The target was a bacterial YCII-related domain-containing protein, with this sequence: MNHYLVLLIRRPQLDPAVVPLHLAYLERLRGEGRVQLSGGFSDKSGGAYLLHAADLAEATALVHQDPAHVSGGWDITVHEWLAH

The starting design was an 83-residue minibinder: SVEEEIRRVMAGDSERELEDLERAMEGYSQRELQTVLAVLAEELRRNLAIAAREGGEARERAERKIERAKRIAAAAAEYAYFL

A model of the two together, with the target as the first chain:
């Protein structure tokens, strides 16, 4: 399993209804051992979560199922993190 | 409990109760705000399914519930730091 850092930066047109759905998705992934750490930035510009996946293709597929991605309310990037 | 309060406000259609809740959430802890959003996720999943499947009064009621949940979520998101 590799580590992927998912960064989410809010866009002005973010739909508030997506927020509870996004959090529920992360809770599900956490229960499955796919998400380890998640949280918002203190300036409320966005947040991040640490994703476990076999490769970038799997990580990207998991991010694409996130309501935050589907809605288009965040600018989302996925980075393999060679954390030590 | 916060969970009971959110379910009660979602079950009704009172504008006054919704406005009171929006104001009250300024005083909620981060854990309480997480509870708000968890309950709203359940309500949204349920009502989105109804709106996609049903027509007529059932669909219209579900759409009103979705809009009500959006207002509560917007207010909660204003104070939440865990997003």
């Amino acid at each position: 399993m590799n580590h992927y850092l998912v960064l989410l930066i809010r866009r002005p047109q973010l739909d508030p209804a997506v927020v509870p759905l996004h959090l529920a998705y992360l809770e599900r992934l956490r229960g499955e051992g796919r998400v380890q750490l998640s949280g918002g930035f203190s300036d409320k510009s966005g947040g991040a979560y640490l994703l476990h996946a076999a490769d970038l293709a799997e990580a990207t597929a998991l991010v694409h199922q996130d309501p935050a991605h589907v809605s288009g309310g965040w600018d989302i990037t996925v980075h393999e993190w060679l954390a030590h | 409990s916060v969970e009971e309060e959110i379910r009660r406000v979602m079950a009704g259609d009172s504008e006054r109760e919704l406005e009171d809740l929006e104001r009250a959430m300024e005083g909620y802890s981060q854990r309480e705000l997480q509870t708000v959003l968890a309950v709203l996720a359940e309500e949204l999943r349920r009502n989105l399914a109804i709106a996609a499947r049903e027509g007529g009064e059932a669909r219209e009621r579900a759409e009103r519930k979705i809009e009500r949940a959006k207002r509560i979520a917007a207010a909660a998101a204003e104070y939440a730091y865990f997003l």

The site centered on a target helix carrying Pro16, Ala17, Val19, Pro20 and Leu23, a largely nonpolar surface bordered by strands and loops. In the starting design, Leu37, Leu40, Ala41 and Leu44 from the binder's third helix gathered around target Pro20, while Lys70, Ala73 and Ala74 from its fourth helix covered target Pro16 and Ala17. Binder Glu78 made a backbone hydrogen bond to Lys44 in a target loop. The binder ended in a short tail, where Tyr81 lay against the same lysine and Phe82 and Leu83 met target Leu23.

All structures and binding effects described here were computed, and none has been checked by experiment.

The first variant changed binder Ala74 to Tyr and was predicted to weaken binding. Alanine had rested against target Pro16, whereas the tyrosine could not be placed reliably. A spot where a methyl group meets a proline ring may simply lack room for an aromatic side chain. The starting design remained the best design so far.

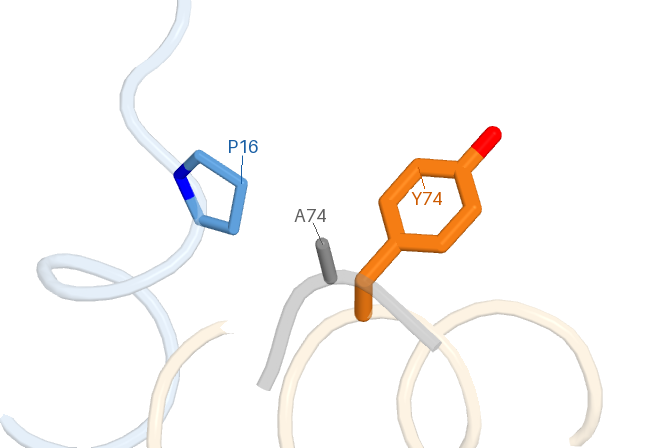
Binder Ala74 to Tyr is shown with the old side chain in gray, the new one in orange and target Pro16 in blue. Here and below, any dashes link polar atoms that lie close in one sampled model; a bond that most other predictions lack is treated as absent in the text.

Changing Tyr81 to Phe in the binder's tail left predicted binding about the same. Both rings lay against target Lys44, whose long hydrocarbon stem can offer a surface to an aromatic group. The two residues differ only by a hydroxyl, so that group appeared to contribute little. Tyrosine was retained.

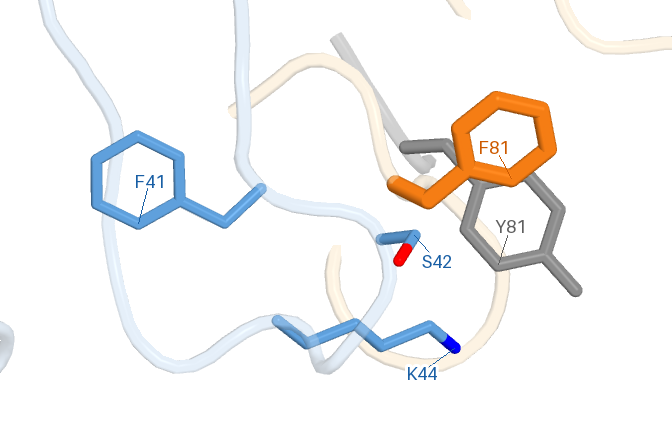
Binder Tyr81 to Phe is shown with target Phe41, Ser42 and Lys44.

At the neighboring binder position, Phe82 to Asp was disfavored by the calculation. Phenylalanine had made a nonpolar contact with target Leu23, and the model gave no dependable position for the aspartate. A short, charged side chain is costly to remove from water and would probably be a poor partner for leucine. The change was dropped.

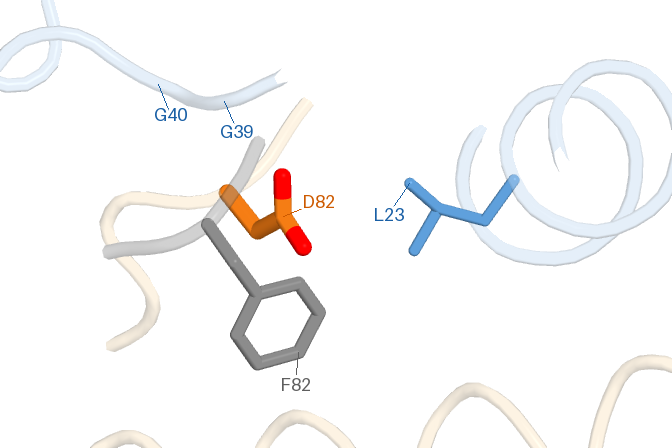
Binder Phe82 to Asp appears alongside target Leu23, Gly39 and Gly40.

Binder Ala80 to Gly was predicted to strengthen binding greatly. Neither residue did more than graze target Lys44, but the contacts around them shifted. Binder Tyr81 now also reached target Ser42, and binder Leu83 gained a contact with target His22 and a backbone hydrogen bond to target Arg10. Meanwhile, binder Leu37 and Leu83 lost contact with target Val19.

Glycine can adopt backbone angles that are unfavorable for other residues, and it may have let the tail settle more closely onto the target. A residue can thus matter through the way it positions its neighbors. This variant became the best design so far.

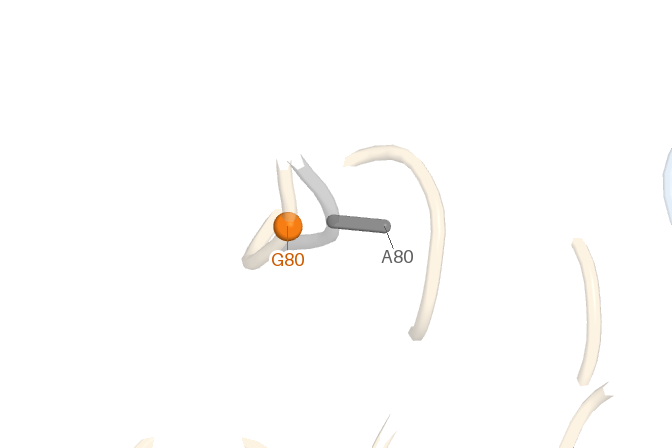
Binder Ala80 to Gly is shown with no target residue near enough to be drawn.

With Gly80 in place, binder Phe82 to Asp was tried again and was expected to hurt binding severely. As before, phenylalanine had leaned on target Leu23, and the placement of aspartate was uncertain. The rearranged tail seemed no more able to trade a large nonpolar ring for a charge, so Phe82 stayed.

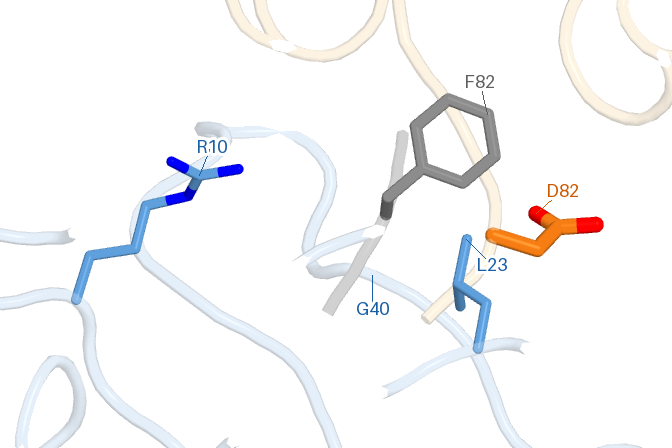
Target Arg10, Leu23 and Gly40 are drawn around binder Phe82 to Asp.

The calculation disfavored changing binder Tyr81 to Gln. Tyrosine had rested on target Ser42 and Lys44, while glutamine only skimmed those residues and target Gly40 and Phe41. Together with the neutral phenylalanine variant, this suggested that the broad aromatic ring was the useful part of Tyr81, and that a flexible polar chain could not replace it. The change was not kept.

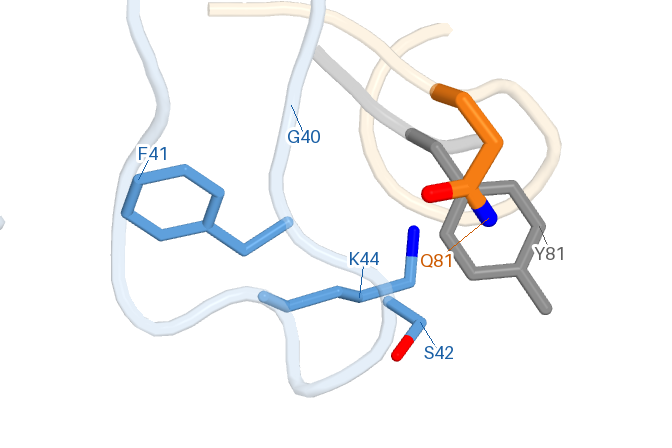
Binder Tyr81 to Gln is shown beside target Gly40, Phe41, Ser42 and Lys44.

On the binder's fourth helix, Lys70 to Arg was strongly favored by the calculation. In the best design so far, lysine had formed a salt bridge with target Asp15 and touched target Ala17. Arginine preserved both interactions and added close packing against target Asp15 and Pro16. Its flat guanidinium group carries the same charge as lysine's amine over a wider surface, which probably let it pair with the acid while covering the start of the target helix. Arg70 was carried forward along with Gly80.

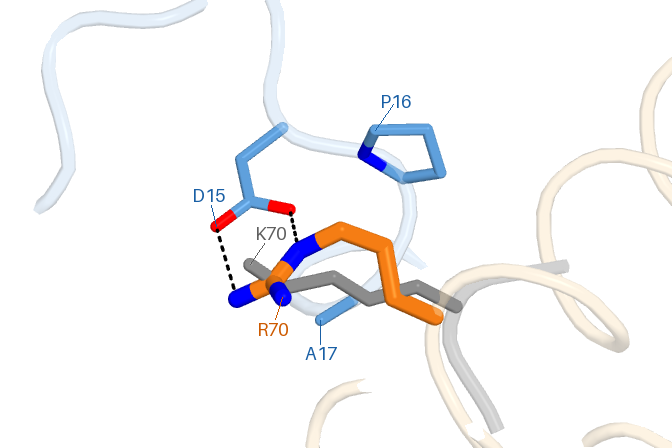
Binder Lys70 to Arg is shown with target Asp15, Pro16 and Ala17.

A further change at that binder position, Arg70 to Gln, was predicted to weaken binding sharply. Glutamine held on to target Ala17 alone, giving up the salt bridge and the packing against target Asp15 and Pro16. It can form hydrogen bonds, but it is shorter than arginine and uncharged. The three residues compared here suggested that both positive charge and reach mattered, and Arg70 stayed.

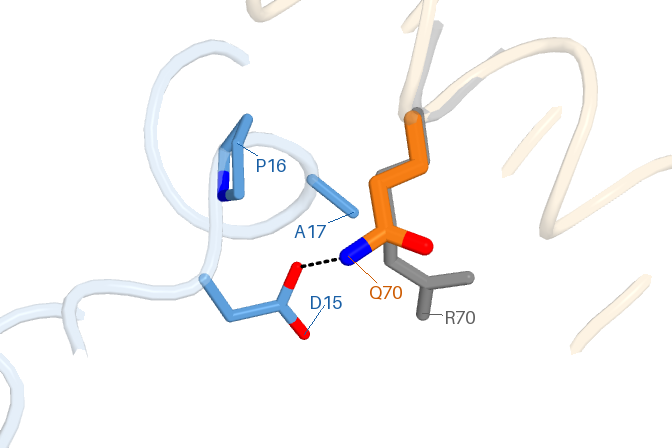
Binder Arg70 to Gln is shown with target Asp15, Pro16 and Ala17.

Two turns along the same binder helix, Ala77 to Trp was expected to hurt binding. Alanine had only brushed target Lys44. Tryptophan reached target Arg10 and Val19 and made a backbone hydrogen bond to Lys44, while binder Leu83 found new contacts with target Leu8, Gly46 and Trp74. However, binder Phe82 and Leu83 both lost the backbone hydrogen bonds to target Arg10 that they had in the best design so far, and Leu83 parted from target Leu26.

The bulky, rigid indole may have won its contacts by displacing the tail from a better arrangement. New contacts have to be weighed against those they disturb. The variant was set aside.

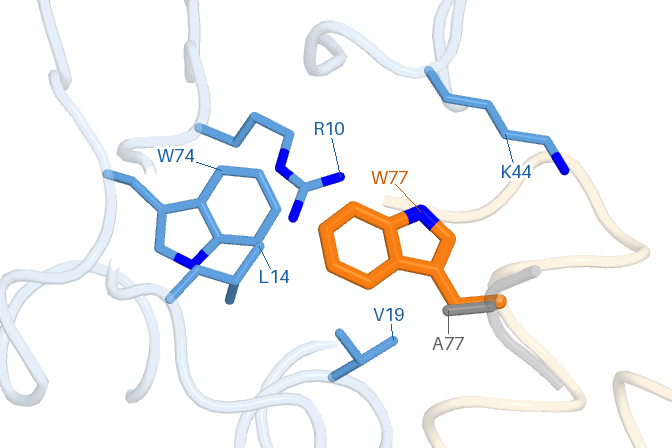
Binder Ala77 to Trp appears among target Arg10, Leu14, Val19, Lys44 and Trp74.

In the binder's third helix, Ala41 to Gln was heavily disfavored by the calculation. Glutamine kept alanine's contact with target Pro20 and added one with target Ala24. Elsewhere, binder Tyr81 gained a hydrogen bond between its backbone and that of target Gly40, and binder Leu83 lost target Leu26. These contacts did not readily explain so large a penalty, though a polar amide may have been awkward to fit between closely packed helices. Ala41 was retained.

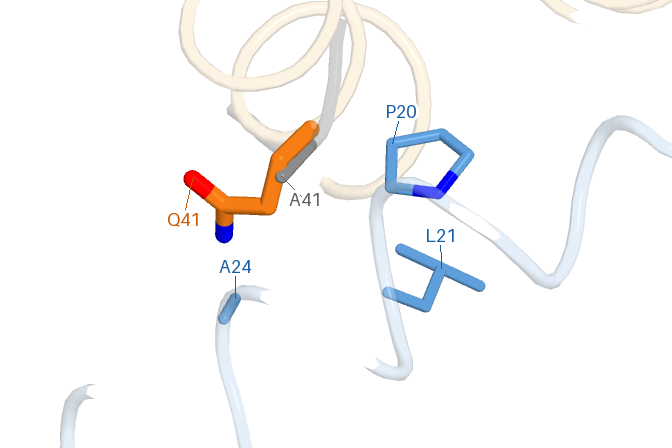
Target Pro20, Leu21 and Ala24 are drawn beside binder Ala41 to Gln.

Binder Arg45 to Lys made no appreciable difference to predicted binding. Arginine had been in marginal contact with target Leu21 and Ala24, and lysine settled against Leu21. The position seemed to lie at the rim of the interface, where either long, positive side chain would serve. The best design so far was unchanged.

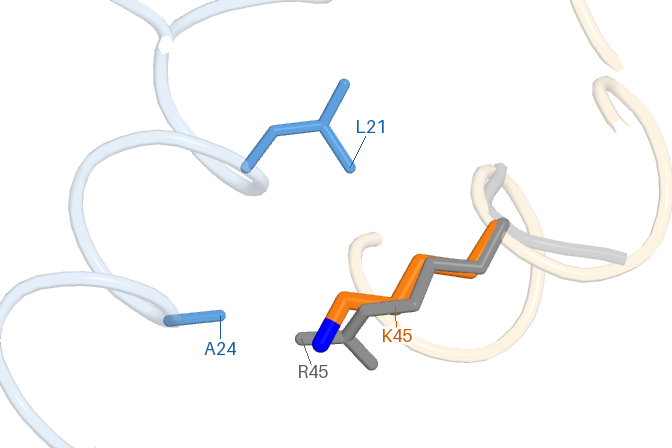
Binder Arg45 to Lys is shown with target Leu21 and Ala24.

Back in the binder's tail, Gly80 to Arg was predicted to weaken binding. Glycine had lightly touched target Lys44, and arginine found no lasting partner on the target. Binder Phe82 and Leu83 lost their backbone hydrogen bonds to target Arg10, and Leu83 also lost target Leu26. Both alanine and arginine had now fared worse than glycine, supporting the idea that the tail needed backbone freedom here. Gly80 was kept.

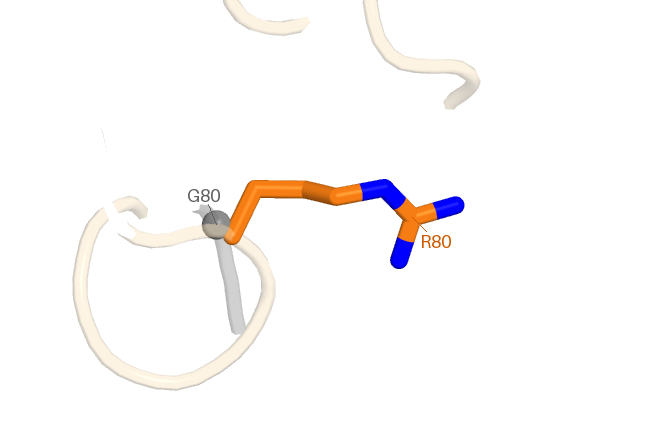
Binder Gly80 to Arg is shown without target residues, as none lay close enough to draw.

The calculation was indifferent to changing binder Arg45 to Trp. Like lysine, tryptophan replaced arginine's faint contacts with firmer packing on target Leu21. That such different side chains gave similar results suggested that this contact offered little net benefit. Arg45 remained.

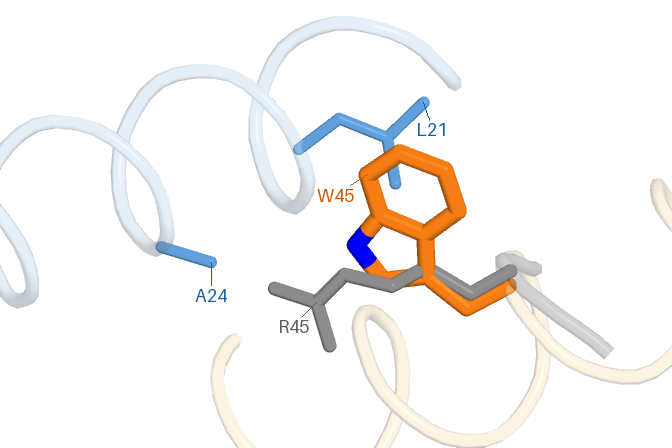
Binder Arg45 to Trp appears next to target Leu21 and Ala24.

Changing binder Leu37 to Ser was expected neither to help nor to hurt. Leucine had covered target Pro20 and Leu23, while the small, polar serine scarcely reached those residues or target Val19. At the same time, binder Tyr81 gained a backbone-to-backbone hydrogen bond with target Gly40, and binder Phe82 picked up target Val19. Those gains in the tail may have offset the lost packing, or the leucine may have contributed little to begin with. The change was not carried forward.

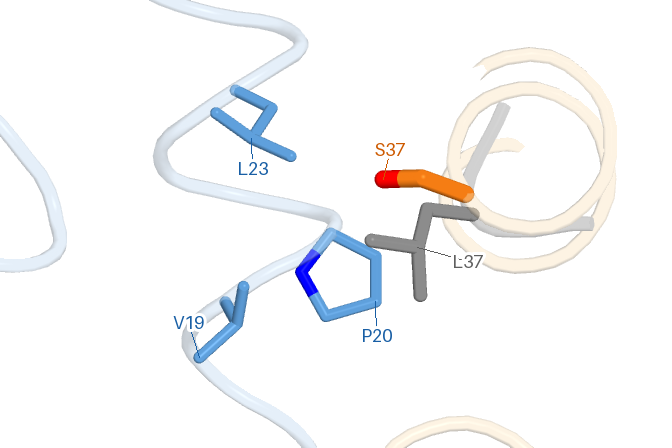
Binder Leu37 to Ser is shown with target Val19, Pro20 and Leu23.

Binder Ala77 to Met was expected to help binding. In place of alanine's glancing contact with target Lys44, methionine lay across a nonpolar patch formed by target Leu14, Pro16 and Val19. The tail kept the hydrogen bonds to target Arg10 that it had lost with tryptophan at this position. A slender, flexible side chain could apparently fill the space without disturbing its neighbors. Met77 joined Arg70 and Gly80 in the best design so far.

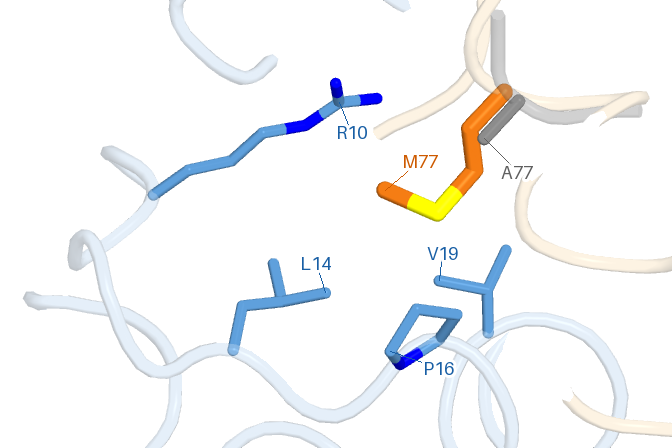
Binder Ala77 to Met appears among target Arg10, Leu14, Pro16 and Val19.

With binder Leu48 to His, predicted binding was essentially unchanged. Both side chains made only slight contact with target Leu21, so this part of the third helix was probably too peripheral for the difference in polarity to matter. Leu48 was retained.

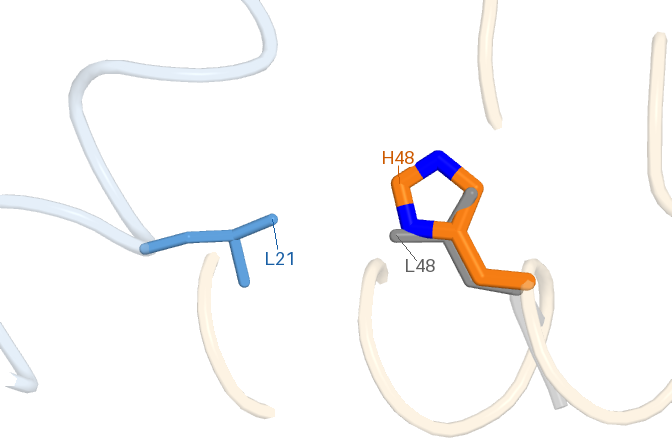
Binder Leu48 to His is shown beside target Leu21.

The best design overall combined Lys70 to Arg, Ala77 to Met and Ala80 to Gly. It was predicted to bind far more strongly than the starting design, and its interface was modeled with confidence. Its sequence was: SVEEEIRRVMAGDSERELEDLERAMEGYSQRELQTVLAVLAEELRRNLAIAAREGGEARERAERKIERARRIAAAAMEYGYFL

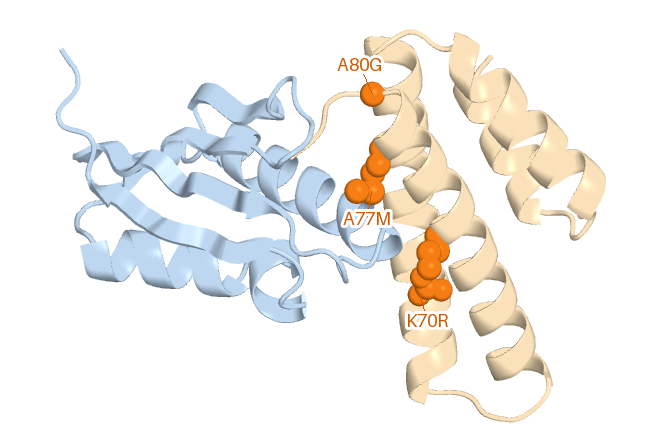
The whole final complex is shown with the target in pale blue, the binder in pale orange and the side chains that differ from the start as orange spheres.

Against this target, the predictions favored a close, nonpolar fit around target Pro16 and Pro20, supplied by binder Leu40, Ala41, Leu44, Ala73 and Ala74. Of these, only positions 41 and 74 were varied, and each did better with alanine than with the larger residue tried. Binder position 70 was best served by arginine, which combined a salt bridge to target Asp15 with packing on the target helix. Position 77 favored a flexible hydrophobic side chain, methionine, that reached target Leu14, Pro16 and Val19. Binder positions 37, 45 and 48 tolerated the changes tried without benefiting from them.

In the binder's tail, the predictions favored glycine at 80, an aromatic ring at 81 against target Ser42 and Lys44, and phenylalanine at 82 against target Leu23. In that arrangement, binder Leu83 nestled among target His22, Leu26, Gly39, Gly47 and Ala48, and the last two binder residues made backbone hydrogen bonds to target Arg10. The calculation argued against tyrosine at binder position 74, glutamine at 41, 70 or 81, and aspartate at 82. It also disfavored changes that cost the tail its hydrogen bonds to Arg10, as tryptophan at 77 and arginine at 80 did.